# Designing a minibinder along a strand of MobB

The surface covered here runs along a β-strand of the target, a loop that follows it, and nearby helices, mixing greasy side chains with a few charged ones. The target is an archaeal molybdopterin-guanine dinucleotide biosynthesis protein B (MobB), and the binder is a 68-residue miniprotein that presents three strands and a helix. Every structure and binding effect below is a computed prediction, not a measurement.

Target sequence: MKAISVVGPHKSGKTTLVTALVRALAEHGRVGTIKHMPGHPMDQGDTGRHFQVGASVVMGLGQACMRLCREWTLESALQDLEESGMDYAIVEGFKNSALPKIVLGGIKVTNAVRELNVSQLDEDTVKELAEMVMQMEDY

Starting binder: SEYDLKDLRAKAYLYQISPDTVRFVVYFEDPNGNVTIYVFDLPYSPNVEEVAMELALEAYEDLVEELS

A model of the two together, with the target as the first chain:
Amino acid sequence: MKAISVVGPHKSGKTTLVTALVRALAEHGRVGTIKHMPGHPMDQGDTGRHFQVGASVVMGLGQACMRLCREWTLESALQDLEESGMDYAIVEGFKNSALPKIVLGGIKVTNAVRELNVSQLDEDTVKELAEMVMQMEDY
Amino acid sequence: SEYDLKDLRAKAYLYQISPDTVRFVVYFEDPNGNVTIYVFDLPYSPNVEEVAMELALEAYEDLVEELS
């Protein structure tokens, strides 16, 4: 499985690049995505309707582990994706990981393999990034 | 379509990563076998499981929007 992270400050275009890269790679294999979501307050105006829909989704979550557990890491998630038959893993965030990184917004990280701004993101650039990911060493 | 929205399979996990922080992780699998993982780092509270369920709904709606 090829694994890469997209990193950058808030509003640097991470989600835009991840979405485009996932769509391009999906033509060539199965793509897993890992998203770090900062906690968002719920919209209180929709709470009742969201709970009804969420209750249906949450009842489908299974019994795997809804209690506090100690042993999830980015590395364990990447292993889960590989064991699930993903060909590619695209990680949004986790800037301190050891993964190869596509860097937006000029931040300093370890293992940066490409740097760009979201303004440089066009069809040819996305295709070039997808080809780079396909040719990476396995994770 | 709204019919396709009911084909997602999900698993959710809570992890205490420090005395003050809980990591909530939800896995979604679509009918094509593609997996999306949402990761939230939350302050611990006595109702953290309820907050996690609300965030699972938010993650589900985010994924549905992406797949539409």

Each step mutates the working design, the best so far, and is compared with it. Mutations always refer to the binder.

## The binder's sheet and helix

Step 1, K11I+E54F+E61Y, leaves the score about level. On the binder's helix, Glu54 rests against target Met42, whereas Phe54 lies against target Phe51. Binder Lys11 and Glu61 only graze the target, and their replacements find no lasting partner. The new hydrophobic groups seem to exchange one contact for another at best, and none is kept.

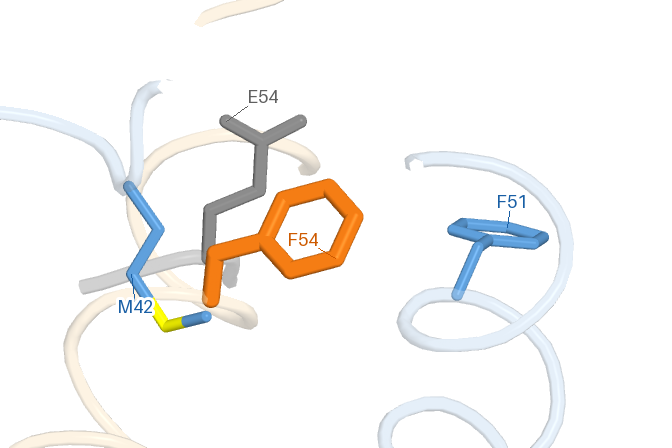
E54F beside target Met42 and Phe51, with the old side chain gray, the new one orange and target residues blue, as in all close-ups. Throughout, dashed lines are the polar contacts of just the one model drawn; the text counts only contacts that most of the models share.

Step 2, Y15I+Y27L, is disfavored by the calculation. In the binder's first strand, Tyr15 lies against target Cys69, Glu71 and Trp72, while Tyr27 in the second strand hydrogen-bonds to target Trp72 and Asp80. The replacements offer neither rings nor hydroxyls, and the variant cannot be placed reliably on the target. Either loss could be responsible.

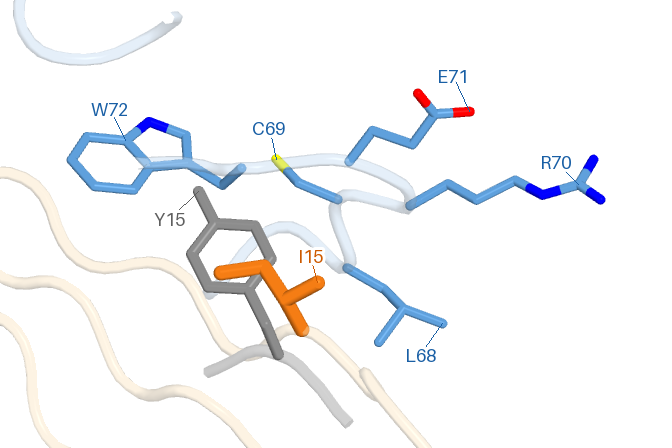
Y15I with the target stretch from Leu68 to Trp72.

Step 3, A12G+L57Q, makes no clear difference. Binder Ala12, in the first strand, leans on target Leu61, which Gly12 only brushes. On the helix, Gln57 keeps the old leucine's contact with target Gly54 but drops Val53. Binder Ala56 picks up target Leu61 as binder Tyr13 leaves target Cys65. Gains and losses may cancel, and the starting design stays.

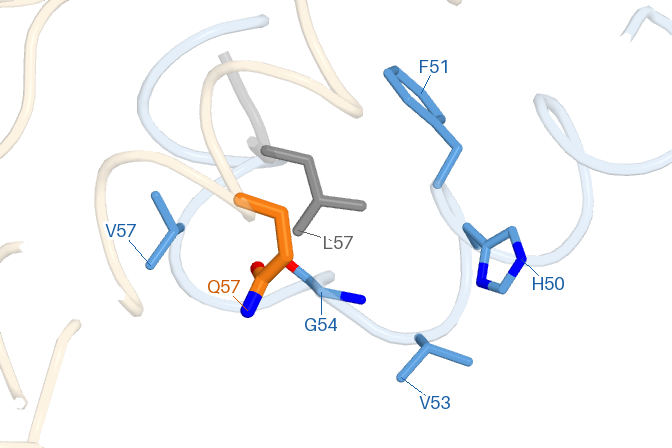
L57Q near target Phe51, Val53 and Gly54.

Step 4, A10M+Y27F, scores below the working design, and no dependable binding geometry emerges. Methionine is a long replacement for binder Ala10, which sits against target Leu61. Phe27 retains the ring but lacks the hydroxyl for bonding to target Trp72 and Asp80. That hydroxyl is a plausible suspect, though crowding at position 10 could also contribute.

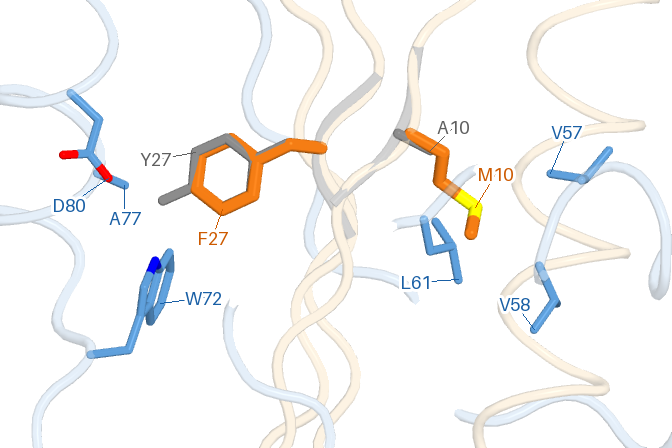
A10M and Y27F laid onto the earlier design's pose, with target Leu61, Trp72 and Asp80.

## The strand pairing and its neighbors

Step 5, L14Y+Y27D+I37V, is predicted to impair binding severely. Binder Leu14 touches target Met66 and makes a backbone bond to target Cys69. Binder Ile37, in the third strand, pairs with the backbone of target Thr33 and Lys35 while its side chain meets target Ile34 and Leu81. The variant's placement is uncertain, but Asp27 would bring a negative charge toward target Asp80, perhaps compounding the altered packing.

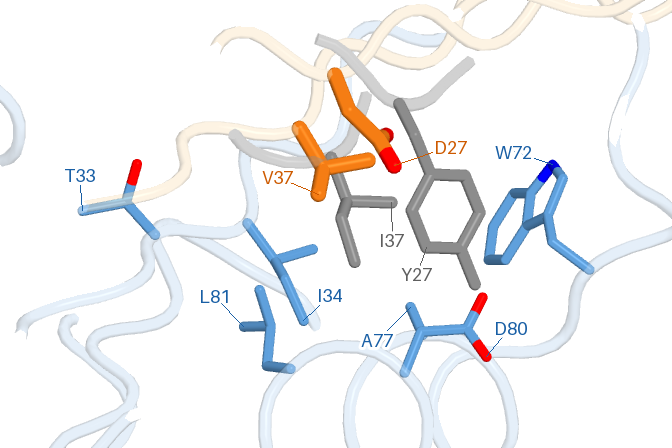
I37V and Y27D with target Ile34, Trp72, Asp80 and Leu81.

With step 6, Y15M+I37K, the modelled interface deteriorates sharply. No convincing complex is found. Lysine would put a charge where binder Ile37 fits between hydrophobic target Ile34 and Leu81, a costly place to shed water. Met15 also removes the binder's aromatic ring beside target Trp72, so the blame cannot be assigned to one mutation.

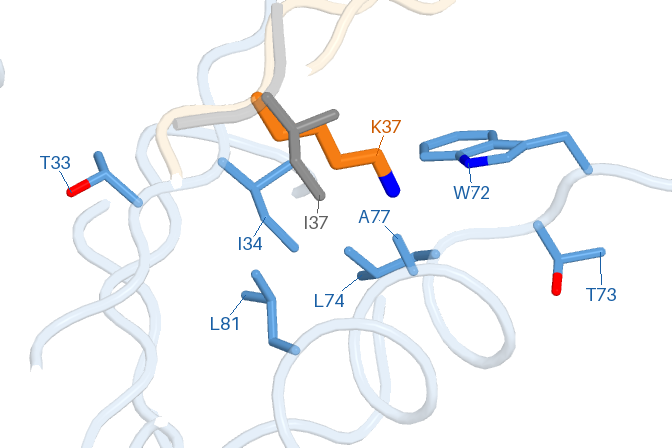
I37K laid onto the earlier design's pose, near target Ile34, Ala77 and Leu81.

Step 7, A12G+T36F, scores far above the working design. Binder Thr36, in the third strand, hardly reaches target Thr33, whereas Phe36 settles against it. Gly12 trades alanine's contact with target Leu61 for a backbone hydrogen bond to target Cys65. Binder Arg23 gains a bond to the backbone of target Trp72 and binder Glu66 meets target Thr15, though binder Tyr15 leaves target Cys69.

The ring may cover the paired strands while glycine lets another stretch of backbone approach. A12G brought no net gain in step 3, but had a different companion there, so the credit remains shared. Both mutations enter the working design.

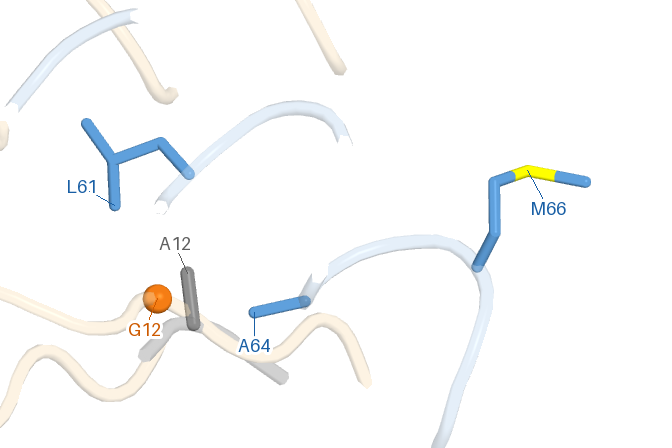
A12G beside target Leu61, Ala64 and Met66.

Step 8, Y3E+M53E+E66Q, scores much like the new working design. Near the end of the binder's helix, Glu66 forms a salt bridge with target Lys35 but also lies close to the like charge of target Glu92. Neutral Gln66 gives up both and moves from target Thr15 to Thr19, so attraction and repulsion may offset each other. Binder Glu3 and Glu53 hold no stable contact. The binder shifts, bringing its Glu58 against target Met37, and the set is dropped.

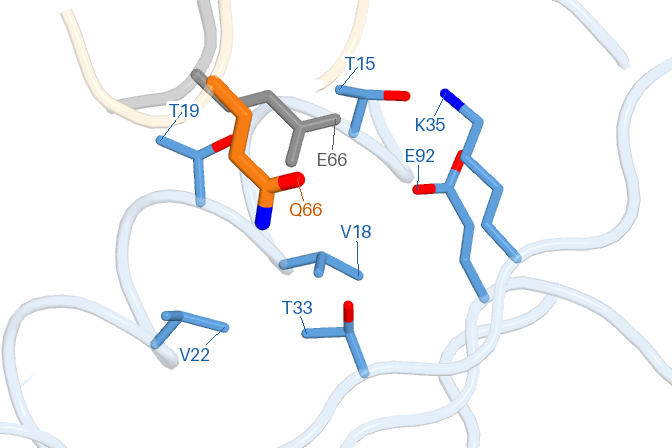
E66Q among target Thr15, Thr19, Lys35 and Glu92.

Step 9, I37V+E49M, is predicted to impair binding. Binder Val37 preserves the backbone pairing and the contact with target Ile34, but no longer reaches target Leu81. On the helix, Met49 merely skims target Met66, where glutamate had no regular partner. Valine's missing carbon is the likelier explanation, suggesting that this spot needs a side chain of sufficient length as well as a greasy one.

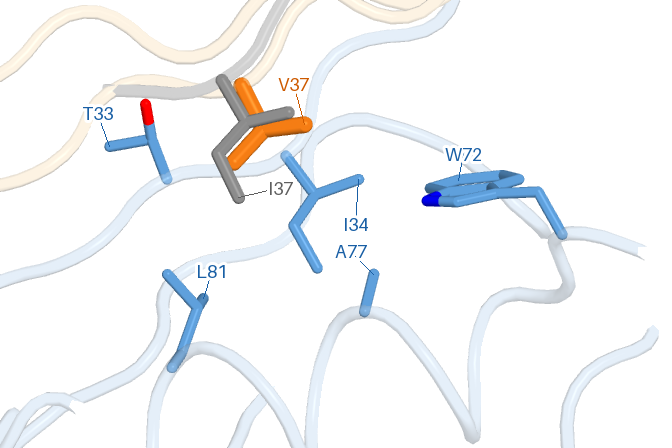
I37V with target Thr33, Ile34 and Leu81.

Step 10, F36Q+L55N, is strongly disfavored by the calculation, and the binder's position becomes uncertain. Glutamine replaces the binder's ring over target Thr33, and asparagine replaces a helix leucine that just brushes target His40. Losing hydrophobic cover at position 36 may matter, but asparagine is also a poor helix former and could unsettle the binder itself.

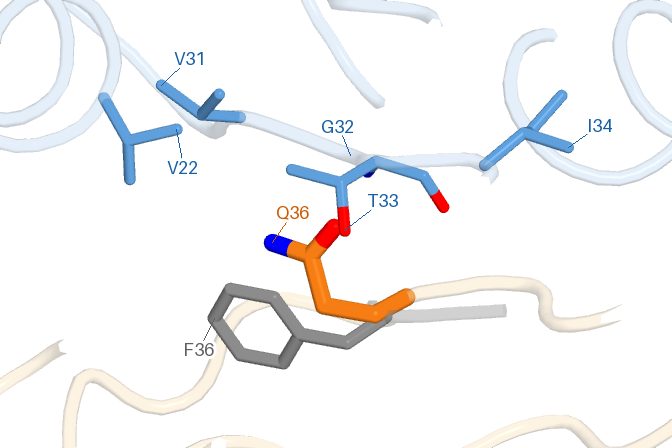
F36Q laid onto the earlier design's pose, beside target Val22 and Thr33.

## The flanks of the paired strands

In step 11, V25Y+L57R, the modelled interface deteriorates. Tyr25, in the binder's second strand, touches target Trp72 just as valine does, while Arg57 abandons the leucine's contact with target Phe51. The binder moves: its Leu14 gains target Val57, but its Tyr15 leaves target Trp72 and its Glu58 loses a hydrogen bond to target His40. The larger ring may displace its neighbors, although the arginine could also drive the shift.

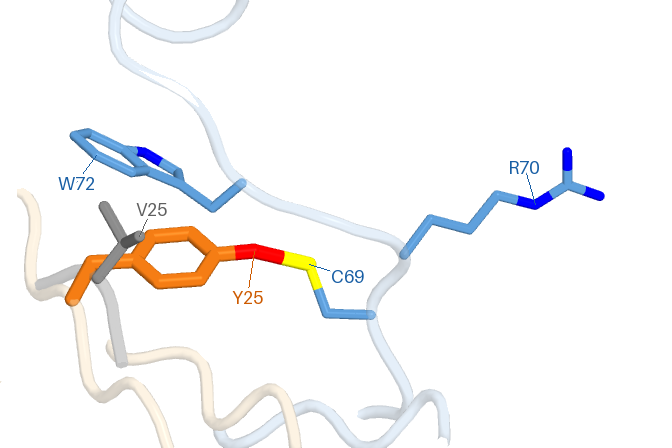
V25Y near target Cys69, Arg70 and Trp72.

Step 12, V35H+E50Y, scores below the working design. In the binder's third strand, His35 retains valine's backbone bonds to target Val31 and Thr33 and its contacts with target Leu81 and Met86. Position 50, on the helix, stays out of regular contact. The contacts alone do not explain the decline, though a polar ring may suit this greasy patch less well than valine.

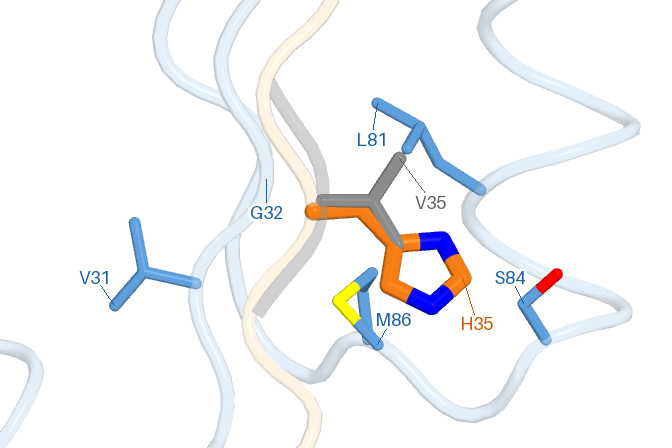
V35H beside target Val31, Leu81 and Met86.

Step 13, L14F+L67Q, is predicted to impair binding greatly. Binder Phe14 lies against target Cys65 as leucine does, while Gln67, at the helix end, loses a faint contact with target Arg23. The binder repositions and its Tyr15 bonds to the backbone of target Trp72, but its Asp62 and Glu66 both lose their salt bridges to target Lys35. Those losses may outweigh the new bond and the relief from target Glu92 repulsion.

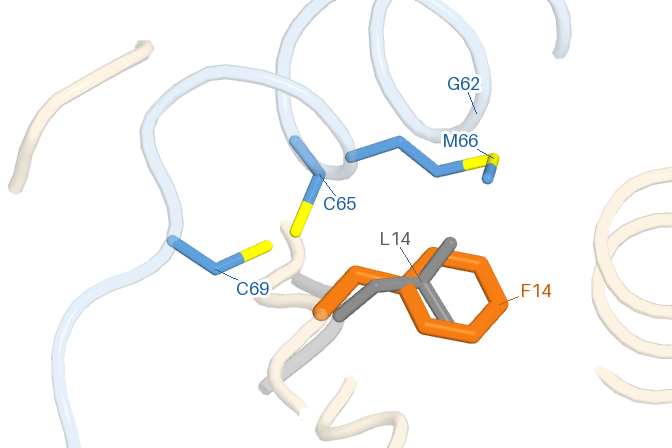
L14F with target Cys65, Met66 and Cys69.

Step 14, F40Y+A56M, leaves predicted binding essentially unchanged. In the binder's third strand, Tyr40 meets target Met37 just as phenylalanine does. On the helix, Met56 reaches target Met59 in place of alanine's partner, Leu61. The binder shifts, apparently swapping comparable contacts, and neither mutation is retained.

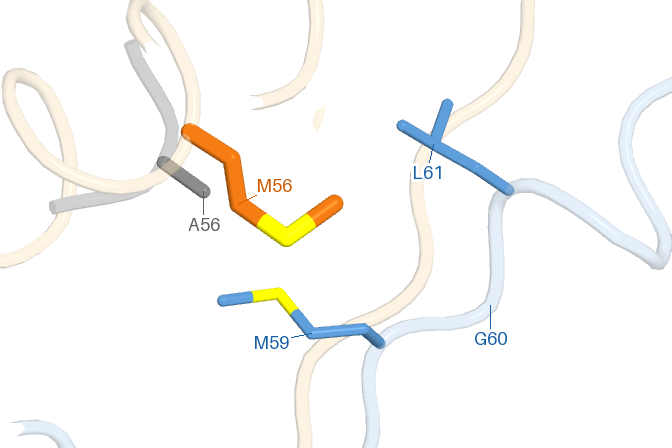
A56M beside target Met59, Gly60 and Leu61.

Step 15, I17L+V35I+M53E, is favored by the calculation. Binder Ile35 keeps valine's backbone bonds and its contacts with target Leu81 and Met86, and its extra carbon may fill that patch better. Position 17 remains without a stable target partner, and Glu53 grazes target Phe51 where methionine grazed Val58 and Leu61. With the contacts so similar, the source of the gain is uncertain. All three mutations carry forward.

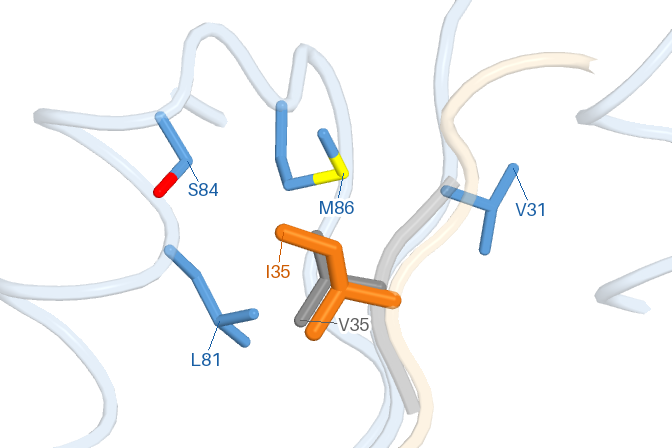
V35I with target Val31, Leu81, Ser84 and Met86.

## The helix face and surrounding contacts

With step 16, F40A+E66Q, the modelled interface improves. Binder Ala40 still touches target Met37, and as the binder shifts, its Leu55 and Ala59 join that contact and its Asp62 meets target Pro38. Removing the ring may make room for the helix to close in, although binder Asp41 loses its hydrogen bond to target His36.

Binder Gln66 gives up target Thr15, the Lys35 salt bridge and the Glu92 repulsion, and hydrogen-bonds to target Thr19. E66Q was part of an unchanged result in step 8, so its benefit may depend on context. Both mutations join the working design.

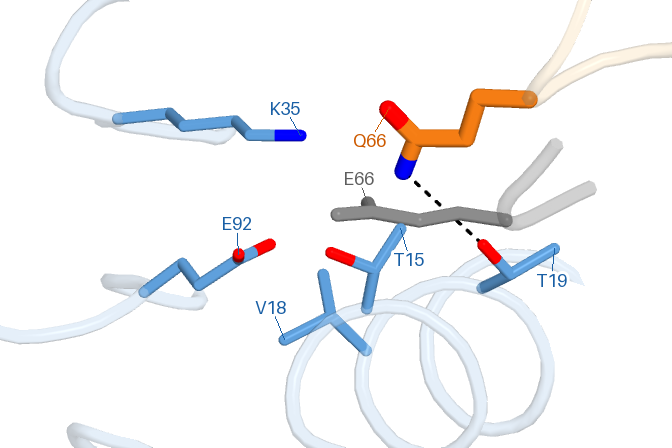
E66Q with target Thr15, Thr19, Lys35 and Glu92.

Step 17, A10L+F36S, is disfavored by the calculation. Binder Leu10 reaches target Met59, where alanine only skims target Leu61 and Gln63. Ser36 hydrogen-bonds to target Thr33 instead of covering it with a ring. Hydrogen bonds are lost from binder Ile35 to target Val31, binder Gln66 to target Thr19, and binder Leu67 to target Arg23. The small polar side chain seems a poor substitute for phenylalanine, though Leu10 may share responsibility.

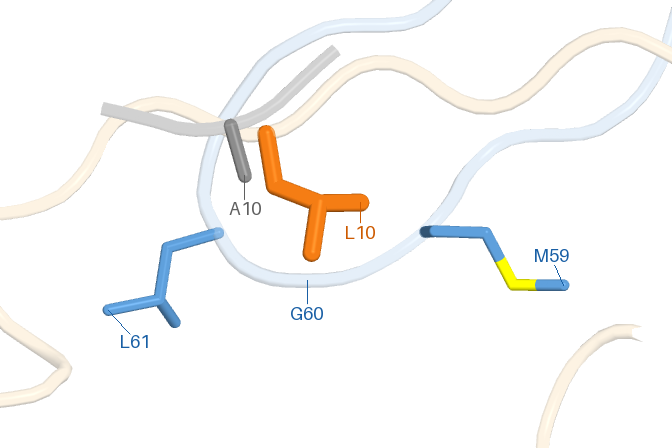
A10L near target Met59, Gly60 and Leu61.

## The assembled interface

The best design is the one from step 16, carrying A12G+I17L+V35I+T36F+F40A+M53E+E66Q. It scores far above the start, and its interface is predicted with confidence.

Final binder: SEYDLKDLRAKGYLYQLSPDTVRFVVYFEDPNGNIFIYVADLPYSPNVEEVAEELALEAYEDLVEQLS

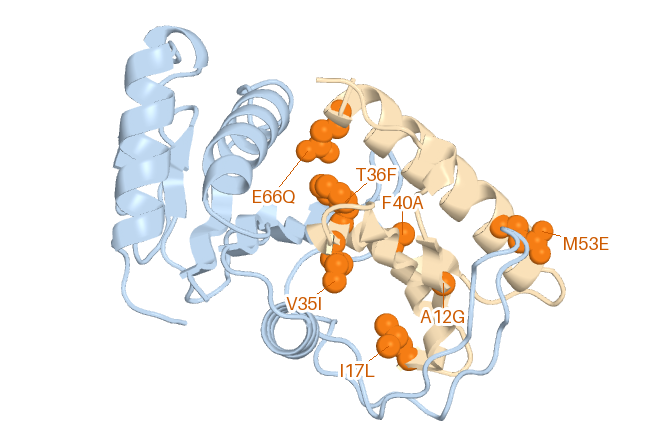
The final complex, with the target pale blue, the binder pale orange and side chains that differ from the start as orange spheres.

## What this target wants

The predictions favor a binder strand that pairs with the target's backbone from Val31 to Met37, using binder positions 35, 37 and 39. Isoleucines at 35 and 37 suit the hydrophobic patch of target Ile34, Leu81 and Met86, and phenylalanine at 36 covers target Thr33. Around target Trp72, the favored binder keeps Tyr15, Arg23, a compact Val25 and Tyr27, whose hydroxyl can also bond to target Asp80.

Small side chains appear useful at binder positions 12 and 40, with Ala40 leaving room for the helix against target Met37. On that helix, Asp62 pairs with target Lys35, while neutral Gln66 bonds to target Thr19 without repelling target Glu92.

The calculations argue against polar replacements at binder positions 35 to 37, shortening Ile37, replacing Tyr15 or Tyr27, and adding bulk at 10, 14 or 25. Because every step combines mutations, these preferences are inferences from groups of changes.